User: The target is a DUF3592 domain-containing protein from candidate-phyla bacteria: MALVALAVVYVVEDVLVRYRMRRAETEVMGAETFYYATLRKDGRVEIFWDQPQTEICVRSLLPHAGYRPCWYARRSPVRTIG

The starting binder is a nanobody: EVQLVESGGGLVQPGGSLRLSCAASGGTSSSYIMGWFRQAPGKEREFVAAIDPKIRGKAYADSVKGRFTISADNSKNTAYLQMNSLKPEDTAVYYCAKSSYGGPFDWGQGTLVTVSS

Predicted structure:
């Protein structure tokens, strides 16, 4: 099954990410801007453009060390509260 | 409640260096990020640097890479920002920040850094 291959990719990438962090490489982690939004009862979305937020992420394909990948964080620039 | 105390701000000439410190207390999470943001007059607050002390992961804004270095002393719950090769455009109020993973940042009171001749 493809699940075993995915698990192998995860483990290999996790080892590499943690190794690079211990070497103090500056390109292992990044920061992505996002904004909160609320869904109003009338169905409109209110985005708080005046309150930019920052998510720290890992520059990898899969999530590691409790962080989401930066490519994935970048694709979620508006996040609904609730 | 998280309490954040910044120190080290001041006036420095262009090309100079400063080291900011931030001591954190009152948090309940063993998994956290500490970092620095800054806000220049008339501008939005912007990200500068962050560190996850548990895994020694670091992130920097492109505008400060190579000039600023973030570090942490886990035994003192303290983060440091070494700022080298300072430019007038680095002038801002620098805020220490702390966040649980996935949570919003909590902010300190800020320390003024002025880079001017």
């Amino acid at each position: 099954m493809a699940l075993v291959a995915l698990a192998v990719v995860y483990v290999v990438e996790d080892v590499l990410v943690r190794y690079r962090m211990r070497r103090a490489e500056t390109e292992v982690m990044g920061a992505e801007t996002f904004y909160y939004a609320t869904l109003r009862k009338d169905g409109r979305v209110e985005i708080f453009w005046d309150q930019p937020q920052t998510e720290i992420c890992v520059r990898s394909l899969l999530p590691h060390a409790g962080y989401r990948p930066c490519w994935y964080a970048r694709r979620s620039p508006v996040r609904t509260i609730g | 409640e998280v309490q954040l105390v910044e120190s080290g701000g001041g006036l420095v000439q262009p090309g100079g260096s400063l080291r900011l410190s931030c001591a954190a207390s009152g948090g309940t999470s063993s998994s956290y990020i500490m970092g620095w943001f800054r806000q220049a007059p008339g501008k939005e607050r912007e990200f500068v640097a962050a560190i996850d002390p548990k895994i020694r992961g670091k992130a920097y804004a492109d505008s400060v890479k190579g000039r600023f270095t973030i570090s942490a002393d886990n035994s003192k719950n303290t983060a440091y920002l070494q700022m080298n090769s300072l430019k007038p455009e680095d002038t801002a109020v620098y805020y220490c920040a702390k966040s649980s993973y996935g949570g919003p940042f909590d902010w300190g009171q800020g320390t003024l850094v002025t880079v001017s001749s």

Where do they meet?

Reply: Structures and outcomes here are all computed rather than measured, with each change in binding reflecting how a variant's predicted interface is rated. Numbering is sequential along each chain, without an antibody scheme.

The binder's I33, F47, A50 and A59 gather around I56 on a target strand, while its F37 and F47 cover target T54. Y67, on a target loop, hydrogen-bonds with binder D52 and touches binder I33, I55 and Y101. I55 also reaches M21 on a target helix, and binder K65 forms a salt bridge with target E27.

User: Is the binder predicted to be weaker or stronger with K58T?

Reply: Weaker, so the starting design remains the incumbent, the best so far. This CDR2 lysine only grazes target T26 and M29, yet the threonine variant cannot be placed reliably. Such light contacts do not explain the loss.

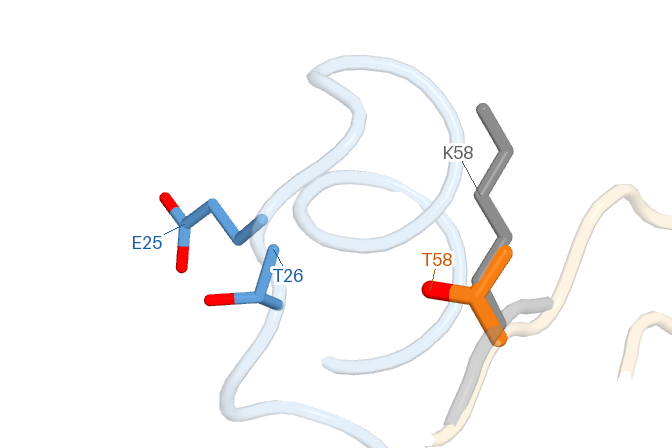
K58T is overlaid on the earlier pose near target E25 and T26, with the old side chain gray, the new one orange and target residues blue. These views use one predicted model apiece and draw its polar contacts as dashes; the text counts only contacts that most of the models share.

User: True or false: S99I+Y101Q changes predicted binding very little.

Reply: False; predicted binding improves, and this becomes the incumbent. In CDR3, S99 has no steady partner, whereas isoleucine rests against target I56. Position 101 trades tyrosine's packing on target Y67 for a glutamine hydrogen bond to the I56 backbone. Both suit a strand offering a hydrophobic side chain and polar backbone groups, but this step cannot divide the credit.

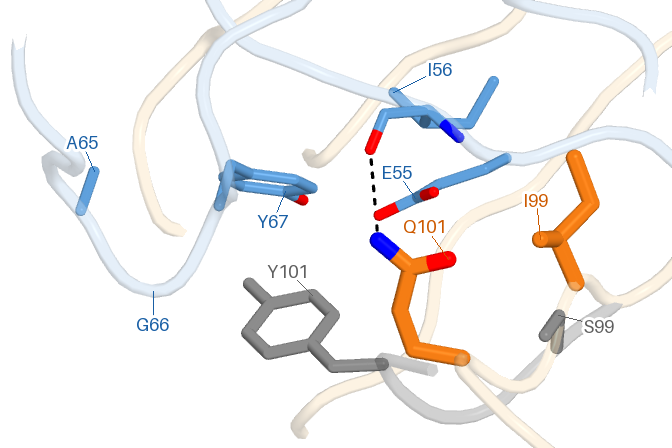
S99I+Y101Q is shown with target E55, I56 and Y67.

User: Does I99F+G102A retain less predicted affinity than the incumbent?

Reply: No, about the same, and the incumbent stays. In CDR3, phenylalanine meets target I56 as isoleucine does, and position 102 has no lasting contact either way. Binder Q101 loses its backbone hydrogen bond, so that bond appears dispensable in this variant.

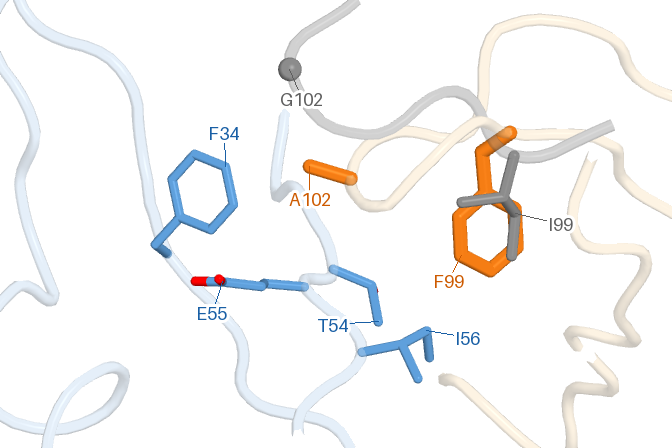
I99F+G102A is shown with target F34, T54 and I56.

User: Weaker or stronger with D52Y+A59Y?

Reply: Far weaker in the prediction, with no dependable binding position. In the incumbent's CDR2, D52 hydrogen-bonds to target Y67 and A59 lies against target M29 and G30. Tyrosines remove the carboxylate and add bulk where a methyl group fits; either could be responsible.

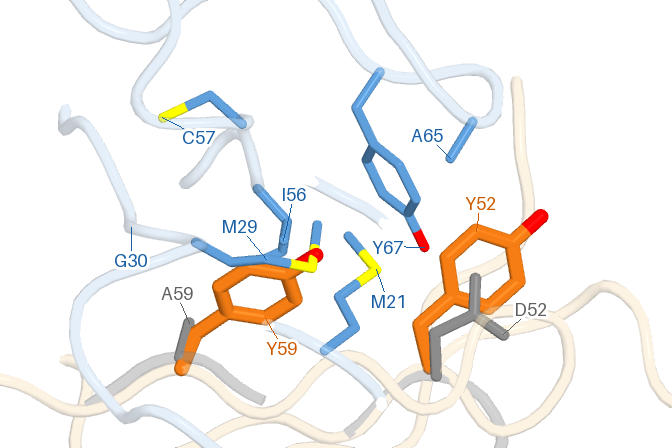
D52Y+A59Y is overlaid on the earlier pose near target M29, G30 and Y67.

User: True or false: Q101P makes little difference.

Reply: False; modelled binding deteriorates. The CDR3 glutamine's hydrogen bond to the target I56 backbone disappears, and proline makes no steady contact. Proline cannot donate a hydrogen bond and also restricts loop shape, so the cost may extend beyond that bond.

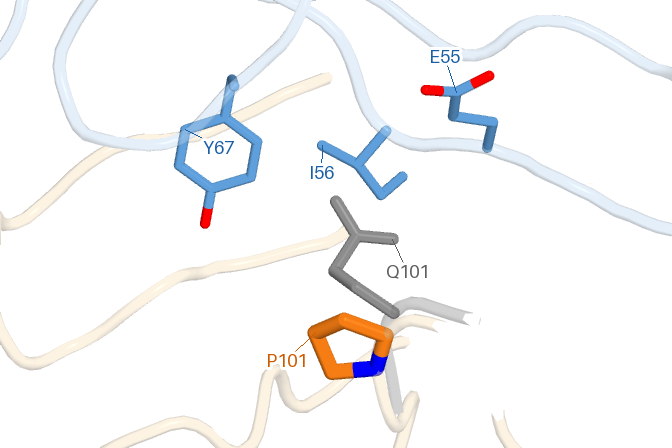
Q101P is shown with target E55, I56 and Y67.

User: Does I33E+I55G retain less affinity?

Reply: Yes, far less is predicted, and the binder's placement becomes uncertain. I33 in CDR1 normally touches target I56 and Y67, while I55 in CDR2 touches target M21 and Y67. Glutamate brings charge to a largely nonpolar patch and glycine removes a side chain, both plausible costs.

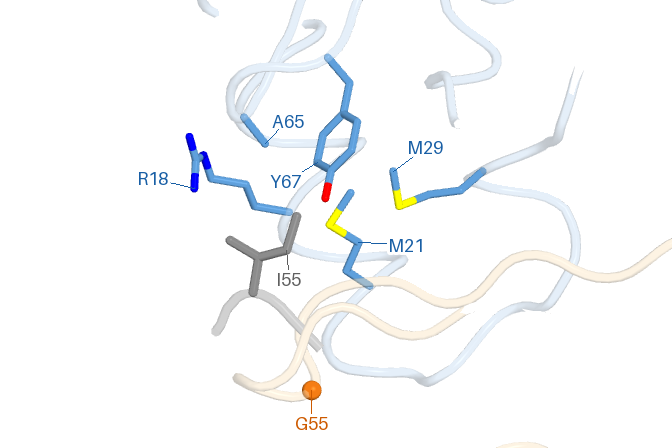
I55G is overlaid on the earlier pose near target M21 and Y67.

User: Is the binder weaker or stronger with A50I+I55V?

Reply: Much weaker, as modelled, with no trustworthy pose. These CDR2 substitutions stay hydrophobic but change size. A50 already meets target I56, so isoleucine may crowd it, while valine may fall short of target M21 and Y67, which binder I55 reaches.

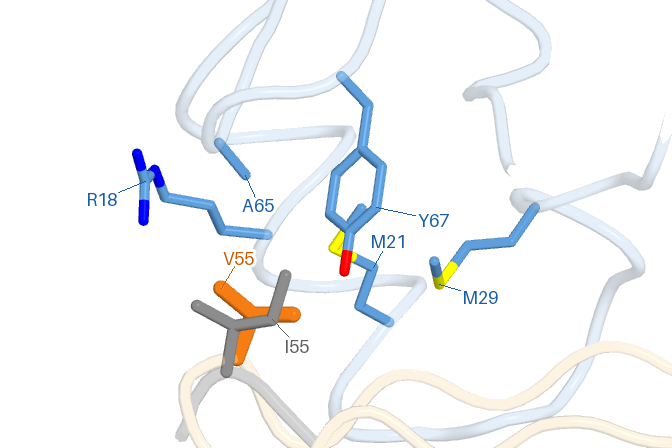
I55V is shown with target M21, A65 and Y67.

User: True or false: I55W+G57S leaves binding nearly unchanged.

Reply: False; predicted binding falls sharply, and the docking is unresolved. In CDR2, tryptophan may be too large for isoleucine's place against target M21 and Y67. Binder G57 only brushes target M21 and M29, but serine could restrict a backbone shape that glycine allows.

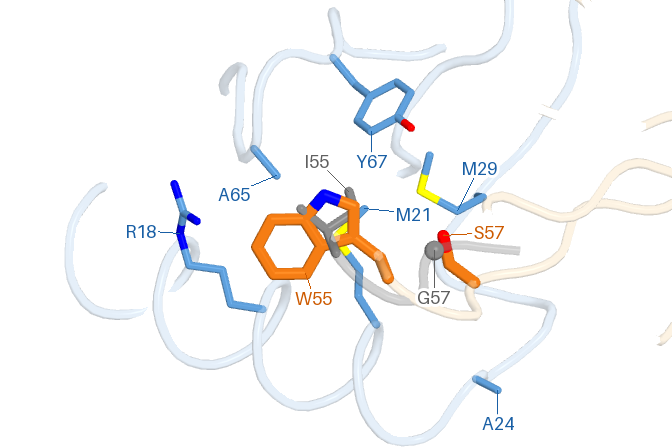
I55W+G57S is shown with target M21, M29 and Y67.

User: Does I33P+I99L hold less affinity than the incumbent?

Reply: Yes, much less is expected, and no clear arrangement emerges. Both binder isoleucines contact target I56, and I33 also meets target Y67. Proline may distort CDR1, while leucine shifts the branching at 99; their effects are not separated.

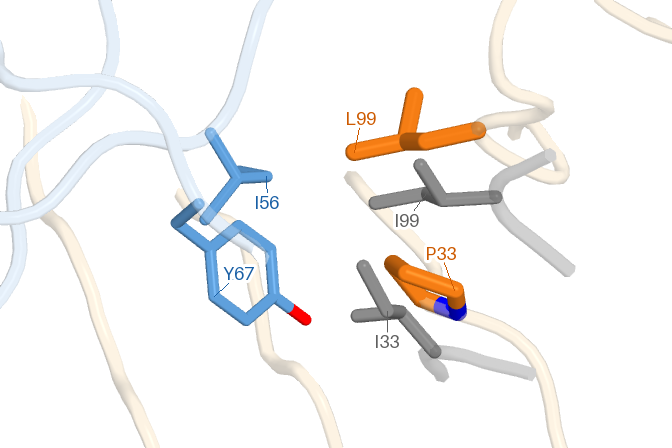
I33P+I99L is shown with target I56 and Y67.

User: Weaker or stronger with D52F alone?

Reply: Far weaker by prediction, without a reliable pose. Phenylalanine cannot reproduce aspartate's hydrogen bond to target Y67 and needs more room. This step isolates binder position 52, suggesting that a small polar group suits it better than an aromatic ring.

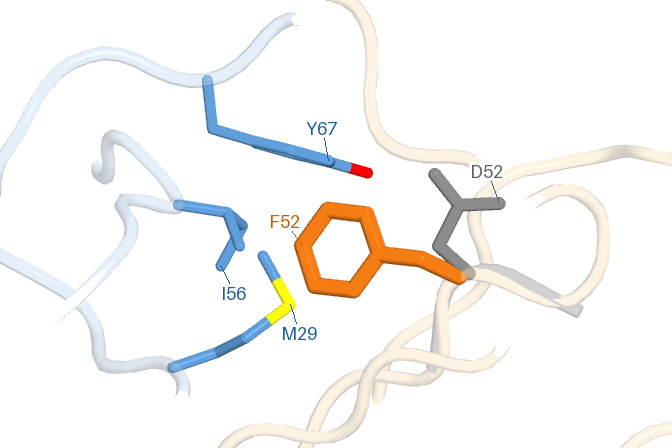
D52F is overlaid on the earlier pose near target M29, I56 and Y67.

User: True or false: I33F+K58R hardly alters binding.

Reply: False; computed binding worsens. Binder F33 keeps the contacts with target I56 and Y67, and R58 settles against target A24, where lysine only skims target T26 and M29. However, binder I99 loses target I56, perhaps displaced by the larger ring.

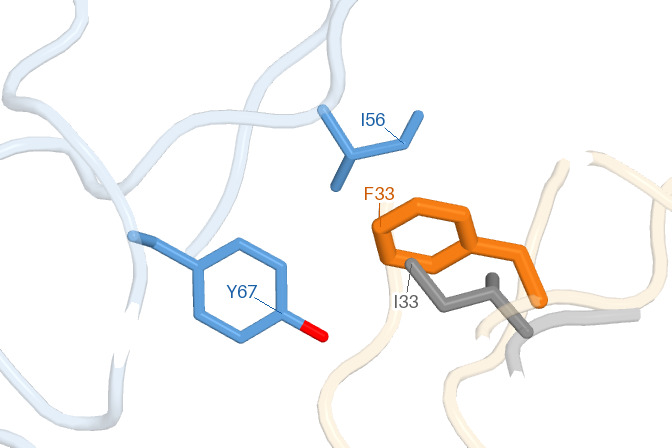
I33F is shown with target I56 and Y67.

User: Does D52V+Q101W retain less affinity?

Reply: Yes, far less in the prediction, which cannot position the binder with confidence. Both substitutions replace hydrogen-bonding residues: D52 pairs with target Y67, and Q101 with the target I56 backbone. Valine's side chain has no polar group, and tryptophan is much bulkier than glutamine.

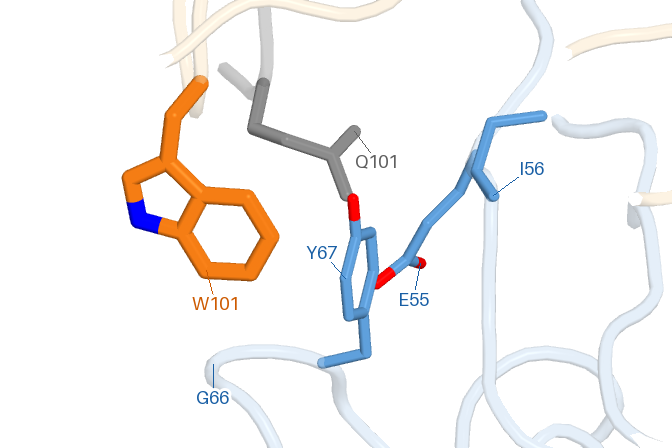
Q101W is overlaid on the earlier pose near target E55, I56 and Y67.

User: Weaker or stronger with I55L?

Reply: Predicted stronger, so it joins S99I+Y101Q in the incumbent. This CDR2 residue goes from touching target M21 and Y67 to packing on M21 alone. Leucine has isoleucine's size but branches farther from the backbone, which may fit the methionine better; the contacts alone do not explain the gain.

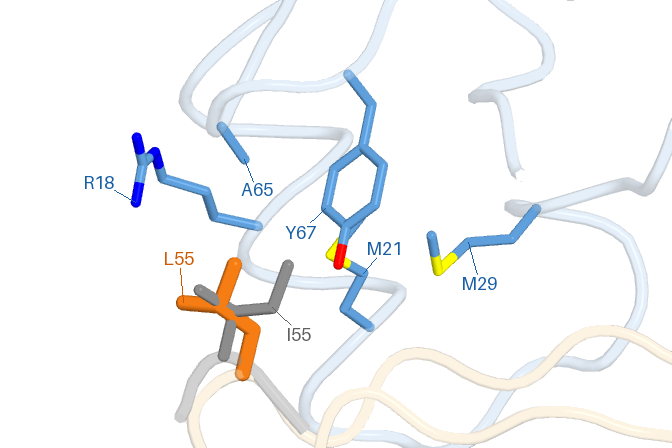
I55L is shown with target M21, A65 and Y67.

User: True or false: on this incumbent, K58T changes binding very little.

Reply: True, as predicted, and lysine stays. It lightly brushes target A24, E25, T26 and M29, and threonine does likewise except for A24. The same substitution hurts the starting design, so its effect seems to depend on the rest of the binder.

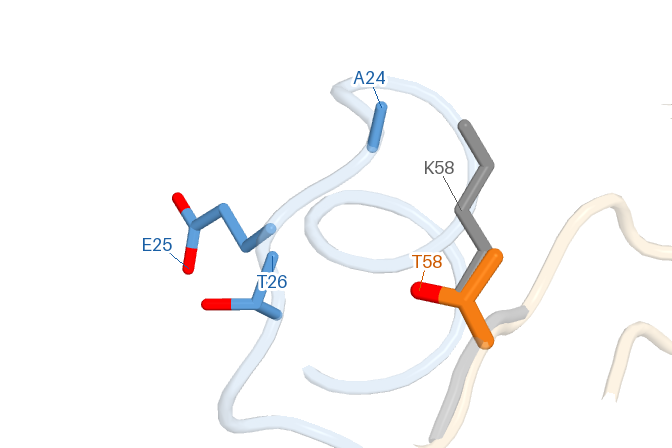
K58T is shown with target A24, E25 and T26.

User: Does L55S+Q101N keep less affinity?

Reply: Yes, predicted affinity drops steeply, and the pose is uncertain. Serine offers little to replace leucine's nonpolar contact with target M21. Asparagine keeps glutamine's amide but may be too short to pack on target I56 and bond to its backbone.

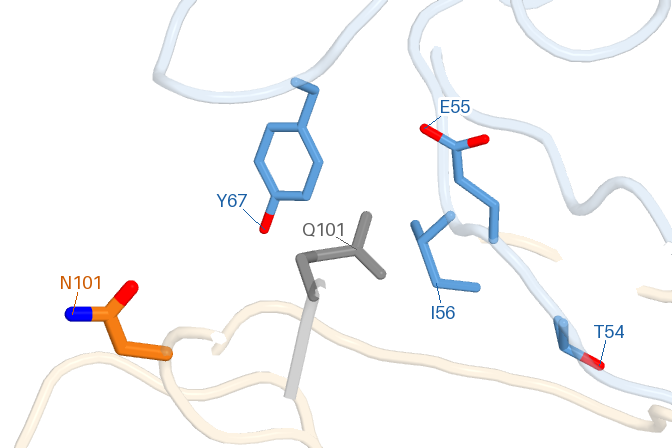
Q101N is overlaid on the earlier pose near target E55, I56 and Y67.

User: Weaker or stronger with L55Y+F105L?

Reply: Far weaker, as computed. Binder Y55 keeps target M21, adds target A65 and hydrogen-bonds to target R18. Meanwhile, in CDR3, position 105 loses its faint touch on target T54, and Q101 loses its backbone bond. New contacts in one loop may come at the expense of another, though neither substitution is isolated.

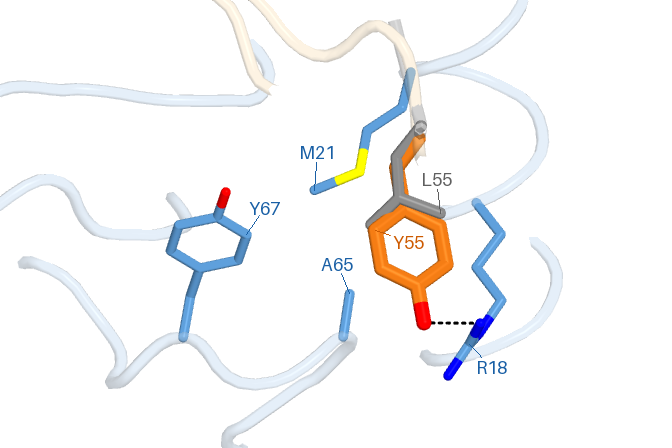
L55Y is shown with target R18, M21 and A65.

User: True or false: K54Y has little effect.

Reply: True; predicted binding is similar, and the incumbent stands. Neither side chain at this CDR2 position steadily engages the target, which probably explains the tolerance.

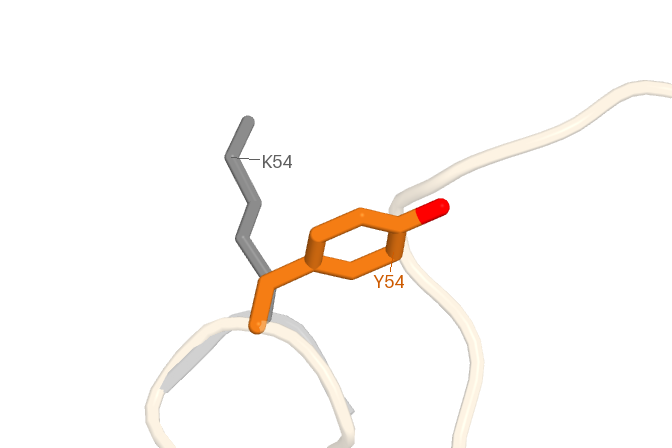
K54Y is shown with no target residue close enough to draw.

User: Does R56N retain less affinity?

Reply: No, about the same is predicted, so arginine stays. This CDR2 residue lies against target R22, bringing positive charges together. Asparagine removes the repulsion but only grazes target M21, R22 and A24, so relief and lost packing may cancel.

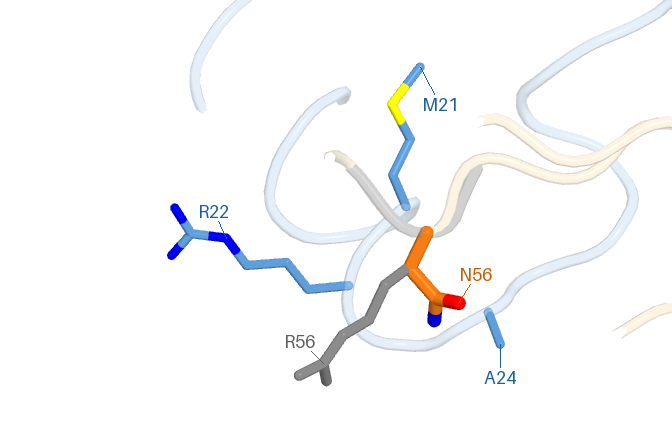
R56N is shown with target M21, R22 and A24.

User: Weaker or stronger with I33L+P53T?

Reply: Stronger in the prediction, making this the incumbent. In CDR1, leucine keeps target I56 but gives up target Y67, and binder I99 loses its I56 contact. Position 53 has no steady target contact before or after. Leucine may fit better, or replacing proline may relax CDR2, but the contacts do not account for the improvement.

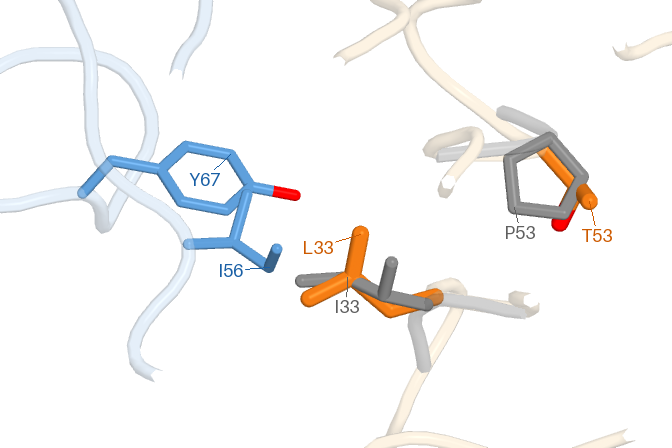
I33L+P53T is shown with target I56 and Y67.

User: Which design is best overall?

Reply: The one carrying I33L+P53T+I55L+S99I+Y101Q, which has a confidently modelled interface and far better predicted binding than the start.

Its sequence is: EVQLVESGGGLVQPGGSLRLSCAASGGTSSSYLMGWFRQAPGKEREFVAAIDTKLRGKAYADSVKGRFTISADNSKNTAYLQMNSLKPEDTAVYYCAKISQGGPFDWGQGTLVTVSS

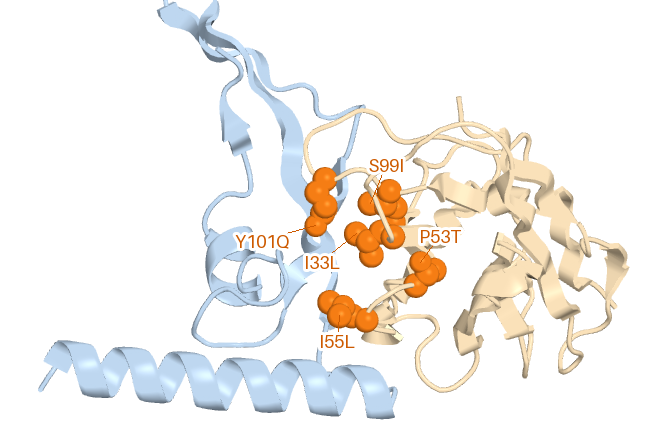
The final complex shows the target in pale blue and the binder in pale orange, with side chains that differ from the start as orange spheres.

User: What does this target want from a binder?

Reply: The predictions favor closely fitted hydrophobic cover for target I56 and T54, supplied by binder L33, F37, F47 and A50. Binder A59 fits against target M29 and G30, and leucine is the best residue tried at 55 for target M21. The framework also places E44 against target P52, Y60 against target T26 and K65 in a salt bridge with target E27, though no step tests the framework contacts.

They also favor polar side chains at two places: binder D52 for target Y67, and binder Q101 for the target I56 backbone. Every variant replacing either fares worse. Binder T53 and I99 each arrive alongside another substitution and end without a steady contact, so their own value is unclear.

The predictions argue against an aromatic ring at binder 52 or proline at 101. With less certainty, because the substitutions come in pairs, they disfavor charge, proline or a ring at 33, smaller or aromatic residues at 55, and extra bulk at 50 or 59. Binder positions 54 and 56 tolerate the substitutions tried, while tolerance at 58 depends on the surrounding design.